# Side-chain swaps in a nanobody designed against CsoR

The target was the copper-sensing transcriptional repressor CsoR from the Microgenomates group.

Target sequence: MKNPDKLQKSIIHRFKIASGHLKKVIRMVEAGDYCIDIVHQSLAVQAALKKADQLVLKNHLDTCVSDSIKKGEGKKAIAEIMEVLEKT

Starting nanobody, numbered sequentially: QVQLQESGGGLVQAGGSLRLSCAASRSMDNVIYVNWYRQPPGMQRELVATIHLYGLTYYADSVKGRFTISRDRARNTVYLQMNSLKPEDTGVYYCNADEVDEETEDVYDYWGQGTQVTVSS

The two are predicted to dock like this:
Amino acid sequence: MKNPDKLQKSIIHRFKIASGHLKKVIRMVEAGDYCIDIVHQSLAVQAALKKADQLVLKNHLDTCVSDSIKKGEGKKAIAEIMEVLEKT
Amino acid sequence: QVQLQESGGGLVQAGGSLRLSCAASRSMDNVIYVNWYRQPPGMQRELVATIHLYGLTYYADSVKGRFTISRDRARNTVYLQMNSLKPEDTGVYYCNADEVDEETEDVYDYWGQGTQVTVSS
């Protein structure tokens, strides 16, 4: 809602960087690289995905949750966010 | 294409400290990690430390507790703080970064020119 093209592009950017990094992890496995090095790279991909998720949730809070609160649906919107946060 | 420039090398007494810098020519937003490698005299290049995009770090056993890798995103610079230096730490230190091409999602690596570190006994 607020400037959605810029924020959407930022979210896509973060996921694309994570995707390229994961492709490298696959190549490391195929090349027979040392397992601890592979796991370190995989952990870095997971951190990148968590950061991307945080941006998606921040956008949801700034736009959809605000609109839900104005419409009297705030309790449901907050419960939805809390459920997602518990899984991350 | 990003260019990497190392600095901060020099001659230091054993037990001393140095801080190496690796400056990038542009934003590091697409860089998934930065490595410091070193090449001791007459030996193969070896990994010293890694910092990933969101701050995860890893160190070779030979430098754990003595070296610290860090990043200043505003200056597009990665640092290697080297404390309690030993003669065995002598070598040419190289900065290396892997960058994702956002359009192809392929990974490309880039290397600096290297900076000499000499630790005298």

All structures and binding effects were computed rather than measured.

## 1. Position 58

Binder tyrosine 58, which lay against target His40, was changed to arginine. Carrying this swap, the binder was probably no different in affinity from the starting design, which was retained. Arg58 kept the contact and added a salt bridge to target Asp37, without evident benefit.

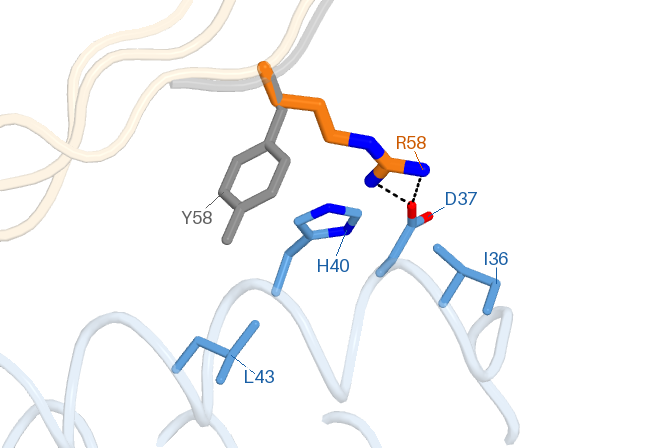
Tyrosine 58 (gray) to arginine (orange), with target Ile36, Asp37, His40 and Leu43 in blue. Only one of the repeated predictions is pictured each time, with dashes for its possible hydrogen bonds; the discussion ignores those that don't recur across predictions.

## 2. Position 105

A glutamate 105 to threonine variant replaced a side chain that hydrogen-bonded to target Ser19 and paired with target Lys23. It was predicted to bind neither more strongly nor more weakly and was set aside. Thr105 touched target Lys16 and hydrogen-bonded to Lys23, while binder Asp106 took over the salt bridge, perhaps compensating.

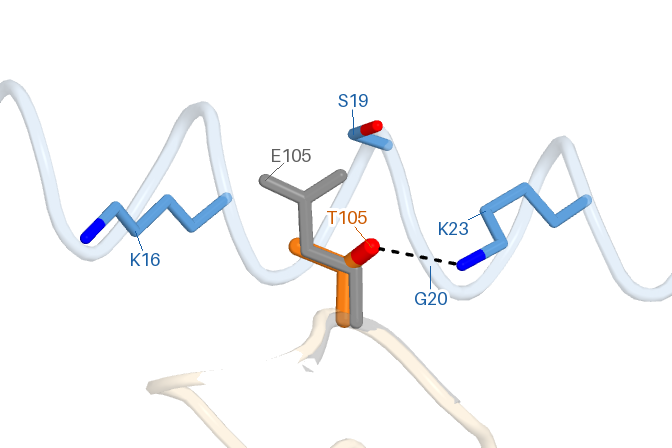
Glutamate 105 to threonine, with target Lys16, Ser19 and Lys23.

## 3. Position 104

Binder threonine 104, which grazed target Lys23, was changed to valine. Modeling suggested a loss of affinity, and the swap was dropped. The variant could not be placed reliably, and so slight an original contact did not explain the loss.

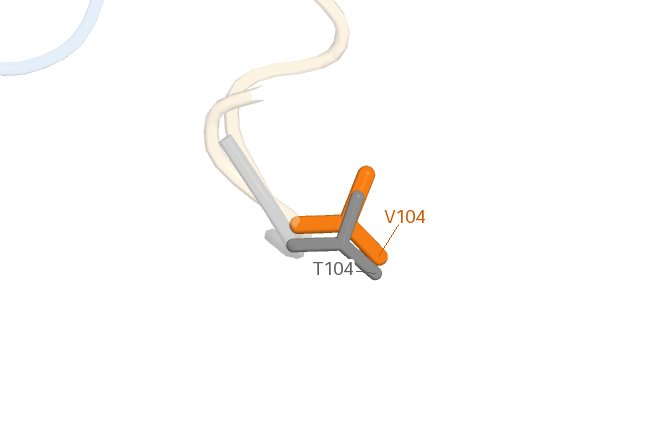
Threonine 104 to valine, with no target residue close enough to draw.

## 4. Positions 32, 58 and 105

This variant combined isoleucine 32 to threonine, tyrosine 58 to phenylalanine and glutamate 105 to methionine, at residues contacting target His21, His40, and Ser19 and Lys23, respectively. It was expected to bind far worse and was discarded. Its binding geometry was uncertain, and no single swap could be blamed.

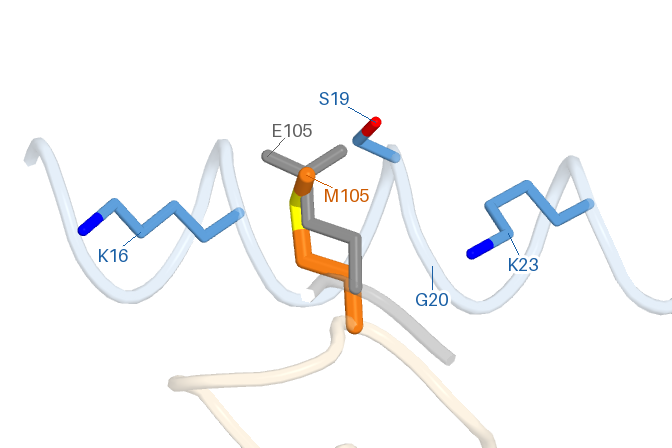
Glutamate 105 to methionine, with target Lys16, Ser19 and Lys23.

## 5. Position 107

Binder valine 107, resting on target Lys24, was changed to isoleucine. Of the variant and the best design so far, neither was predicted to bind better, so valine stayed. Ile107 also reached target Gly20, apparently adding little.

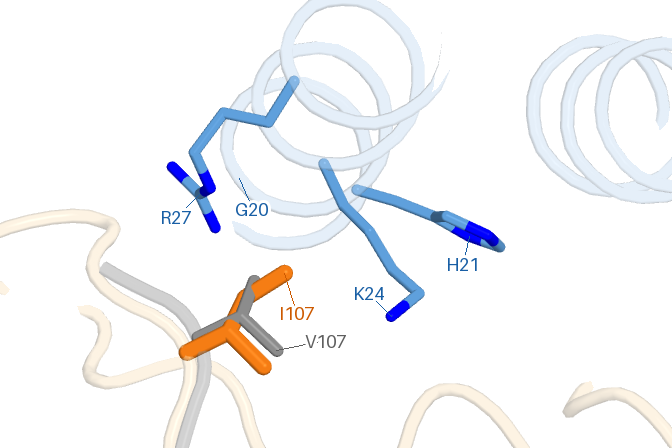
Valine 107 to isoleucine, with target Gly20 and Lys24.

## 6. Position 54

Binder tyrosine 54, which hydrogen-bonded to target Arg14 and covered Ala47, Ala48 and Lys51, was changed to tryptophan. The variant likely ranked alongside the best design so far and was not adopted. Trp54 lay against the same residues, its larger ring possibly offsetting the lost hydrogen bond.

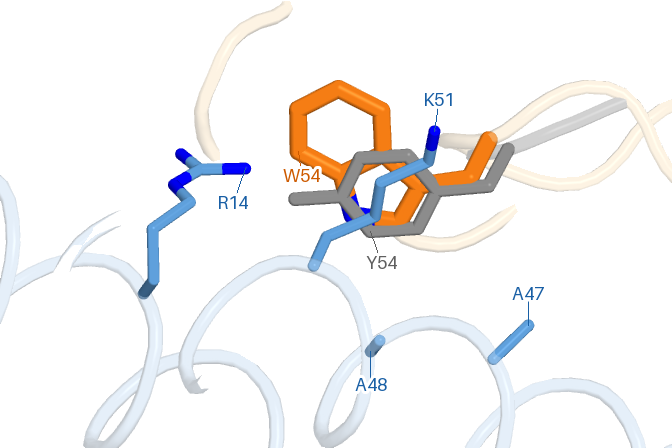
Tyrosine 54 to tryptophan, with target Arg14, Ala47, Ala48 and Lys51.

## 7. Position 32

Binder isoleucine 32, in CDR1 against target His21, was changed to glycine. Carrying glycine, the nanobody was probably a weaker binder, so isoleucine stayed. No dependable arrangement emerged; glycine may have removed packing and loosened the loop.

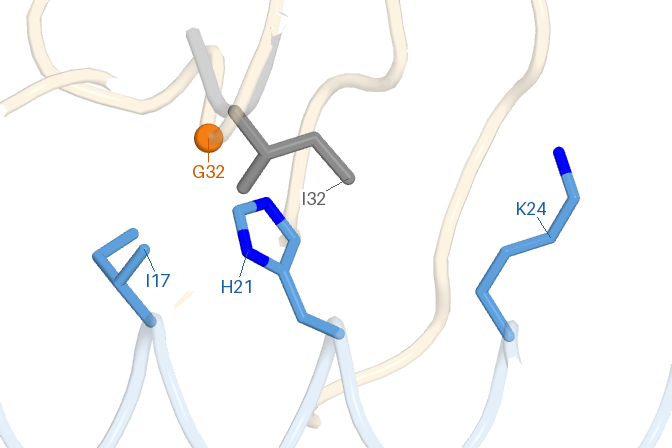
Isoleucine 32 to glycine, with target Ile17, His21 and Lys24.

## 8. Position 52

A histidine 52 to phenylalanine variant altered a CDR2 residue touching target Gln41 and Ala44. It was predicted to be the stronger binder and became the best design so far. Phe52 kept both contacts and reached target His21, suggesting that a larger, less polar ring better filled the space between the target's helices.

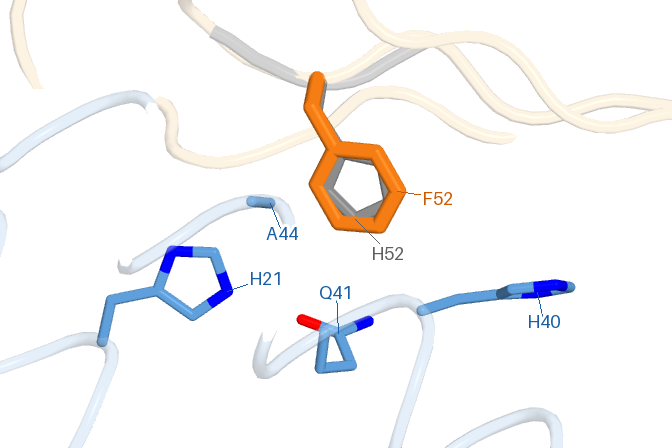
Histidine 52 to phenylalanine, with target His21, His40, Gln41 and Ala44.

## 9. Positions 32, 58 and 100

The swaps were isoleucine 32 to leucine, tyrosine 58 to lysine and valine 100 to isoleucine, at residues touching target His21, His40, and Ile17 and Gly20, respectively. Modeling suggested a large loss of affinity, and none was kept. Without a reliable structure, the cause remained unresolved.

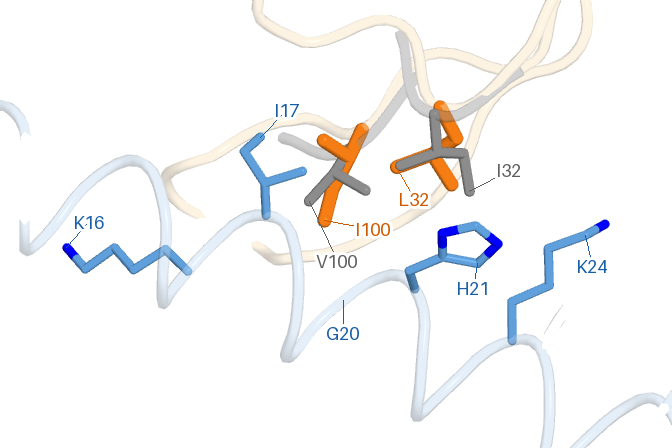
Valine 100 to isoleucine and isoleucine 32 to leucine, with target Ile17, Gly20 and His21.

## 10. Position 29

Binder aspartate 29, joined to target Arg14 by a backbone hydrogen bond, was changed to serine. The variant was expected to bind about equally well and was not pursued. Ser29 only brushed target His13 and Ile17, so that bond seemed dispensable.

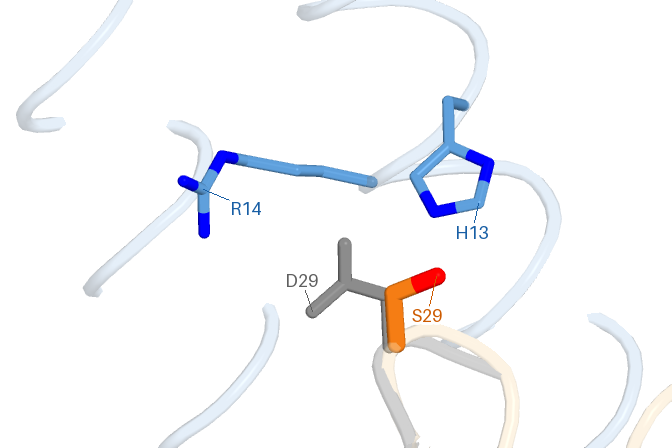
Aspartate 29 to serine, with target His13 and Arg14.

## 11. Position 33

Binder tyrosine 33, which leaned on target Lys24 and Gln41 and hydrogen-bonded to the lysine, was changed to glutamine. Of the two designs, the variant was the better predicted binder and was carried forward. Gln33 hydrogen-bonded to both residues; a flexible amide probably suited this polar patch better than a bulky ring.

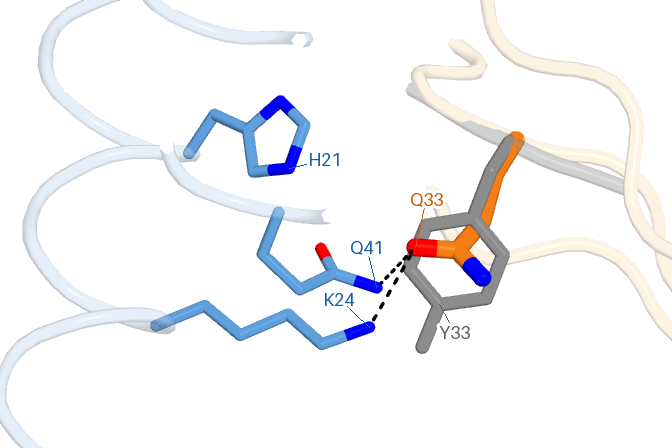
Tyrosine 33 to glutamine, with target His21, Lys24 and Gln41.

## 12. Position 32

Binder isoleucine 32, still against target His21, was changed to proline. The variant likely ranked below the best design so far and was dropped. Pro32 kept that contact, but binder Asn30 lost its hydrogen bond to target His13 while binder Asp29 gained one, suggesting that proline had reshaped CDR1.

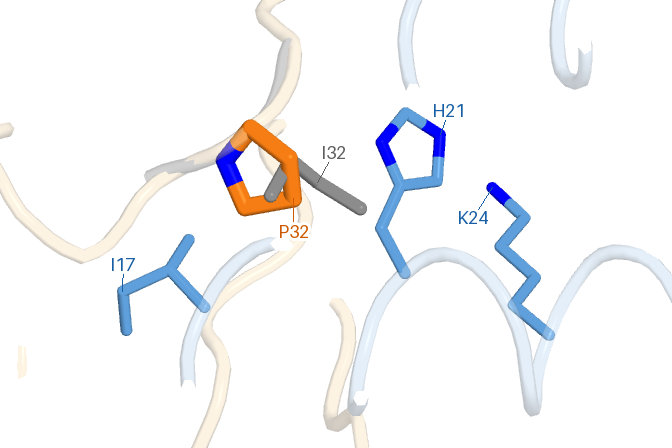
Isoleucine 32 to proline, with target Ile17, His21 and Lys24.

## 13. Positions 53, 100 and 105

This variant joined leucine 53 to tyrosine with valine 100 to aspartate and glutamate 105 to valine. Leu53 had grazed target Arg14, Val100 had covered target Ile17 and Gly20, and Glu105 had engaged target Ser19 and Lys23. Carrying these swaps, the binder was probably far weaker and was discarded. Its placement was uncertain; a charge beside nonpolar Ile17 may have been costly, but that swap was not isolated.

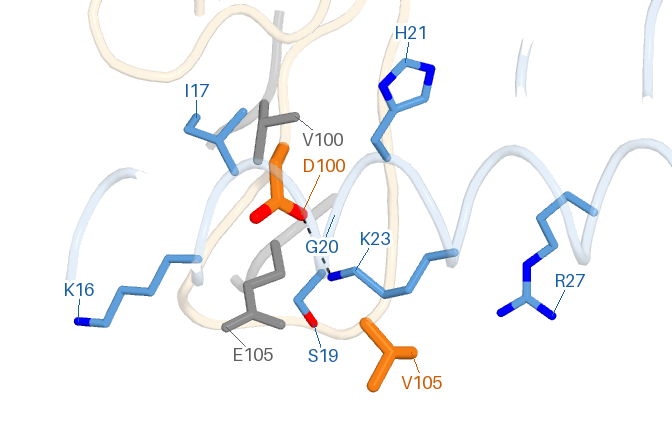
Valine 100 to aspartate and glutamate 105 to valine, with target Ile17, Ser19, Gly20 and Lys23.

## 14. Positions 30, 56 and 104

A variant was built with asparagine 30 to tryptophan, leucine 56 to isoleucine and threonine 104 to isoleucine. The old residues contacted target His13 and Ile17, Leu43 and Ala44, and Lys23, respectively. It was predicted to be the weaker binder and was not kept. Ile56 made only faint contact, and Ile104 preserved a backbone hydrogen bond. Trp30 covered target His13, Lys16 and Ile17, possibly displacing binder Glu102, which lost its contacts there.

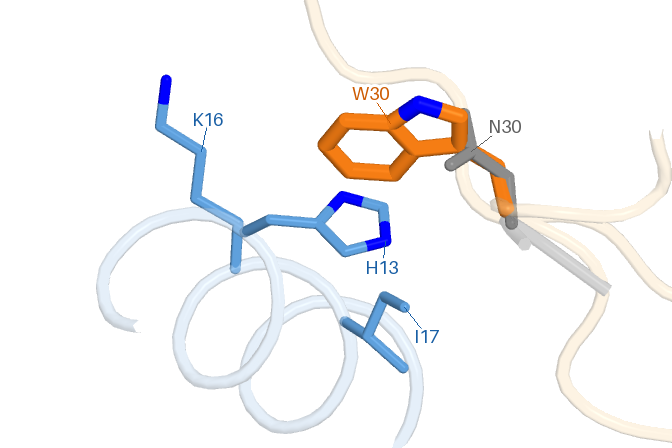
Asparagine 30 to tryptophan, with target His13, Lys16 and Ile17.

## 15. Position 52

Binder phenylalanine 52, spanning target His21, Gln41 and Ala44, was changed to isoleucine. Modeling suggested a steep fall in affinity, so phenylalanine stayed. Ile52 reached only Gln41, implying that the ring's shape and reach mattered more than hydrophobicity alone.

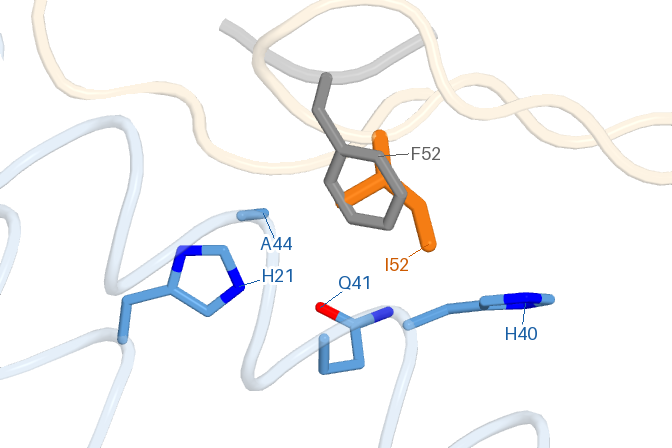
Phenylalanine 52 to isoleucine, with target His21, Gln41 and Ala44.

## 16. Positions 32, 53 and 106

The swaps were isoleucine 32 to leucine, leucine 53 to valine and aspartate 106 to threonine. Ile32 had rested on target His21, while the others grazed target Arg14 and Arg27, respectively. The variant was expected to bind much worse and was dropped. Leu32 still met His21, and the other two made no lasting contact, changes too modest to explain the loss readily.

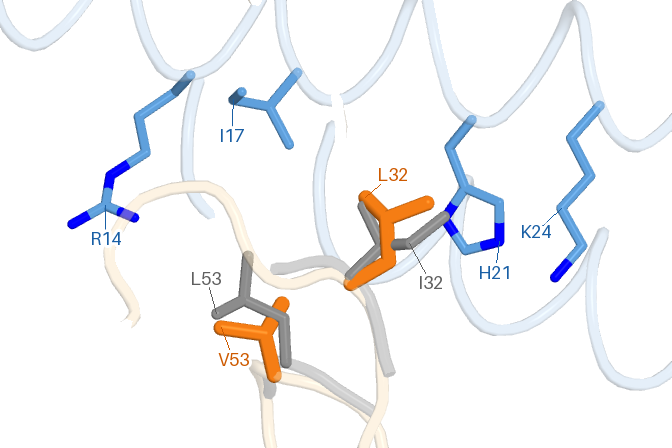
Isoleucine 32 to leucine and leucine 53 to valine, with target Arg14, Ile17 and His21.

## 17. Positions 56, 102 and 107

This variant combined leucine 56 to glutamine, glutamate 102 to tyrosine and valine 107 to aspartate. The old residues contacted target Leu43 and Ala44, His13 and Lys16, and Lys24, respectively. Of the two designs, the variant was predicted to bind better and became the best design so far.

Gln56 only skimmed the target. Tyr102 lay against target His13 and Lys16, trading a hydrogen bond to the former for a backbone one to the latter. Asp107 stayed on target Lys24 and formed a salt bridge with target Arg27. Aromatic packing and charge pairing along this basic helix plausibly helped, although no swap was tested alone.

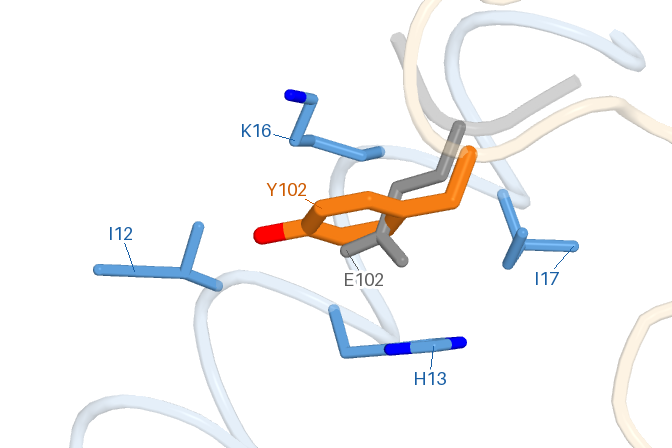
Glutamate 102 to tyrosine, with target Ile12, His13, Lys16 and Ile17.

## 18. Position 105

Binder glutamate 105, now salt-bridged to target Lys16 and hydrogen-bonded to target Ser19 and Lys23, was changed to aspartate. The variant likely ranked far below the best design so far and was discarded. Asp105 turned to target Lys23 and Arg27, and CDR1 lost hydrogen bonds to target Arg14 and Lys24. Because threonine had been tolerated in the starting design, shortening alone was an incomplete explanation; the new pairing may have shifted the whole binder.

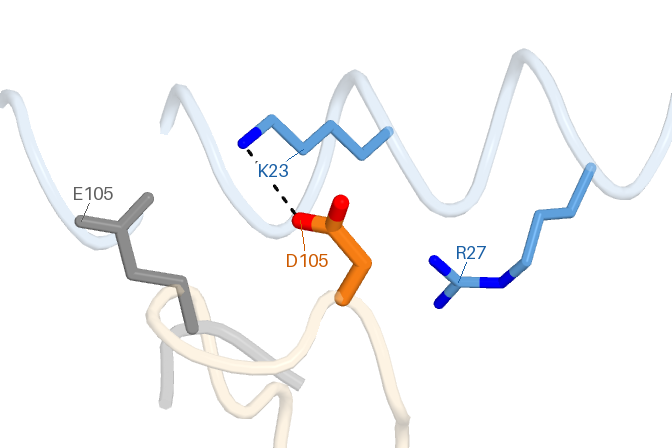
Glutamate 105 to aspartate, with the old binder overlaid on the new pose beside target Lys23 and Arg27.

## Final design and target preferences

The best design overall was variant 17: QVQLQESGGGLVQAGGSLRLSCAASRSMDNVIQVNWYRQPPGMQRELVATIFLYGQTYYADSVKGRFTISRDRARNTVYLQMNSLKPEDTGVYYCNADEVDYETEDDYDYWGQGTQVTVSS

It carried Gln33, Phe52, Gln56, Tyr102 and Asp107 and was predicted to bind far better than the starting design, with moderate confidence in the modeled interface.

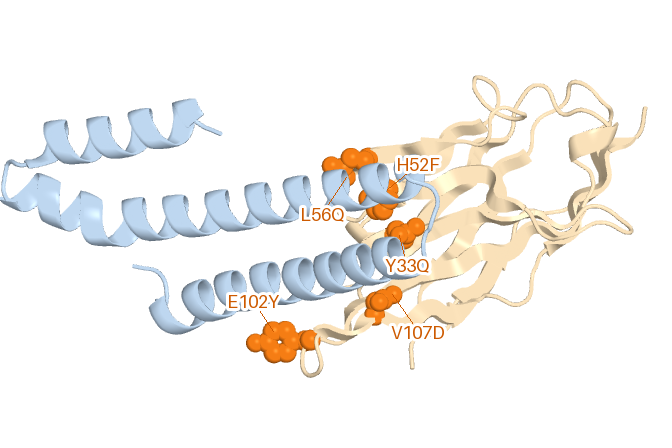
The final complex, with the target pale blue, the binder pale orange and the changed side chains as orange spheres.

The predictions most clearly favored a nonpolar aromatic ring at binder position 52, between target His21, Gln41 and Ala44, and an amide at 33, bonding to target Lys24 and Gln41. Gln56, Tyr102 and Asp107 were favored as a set. The binder's acidic Asp98, Glu105, Asp106 and Asp107 matched target Lys24, Lys16, Lys23 and Arg27, respectively, while Ile32, Val100 and an aromatic residue at 54 supplied packing.

The predictions disfavored glycine or proline at binder position 32, isoleucine at 52, valine at 104 and aspartate at 105. Every variant replacing Ile32 or Val100 fared worse, although Val100 was never changed alone.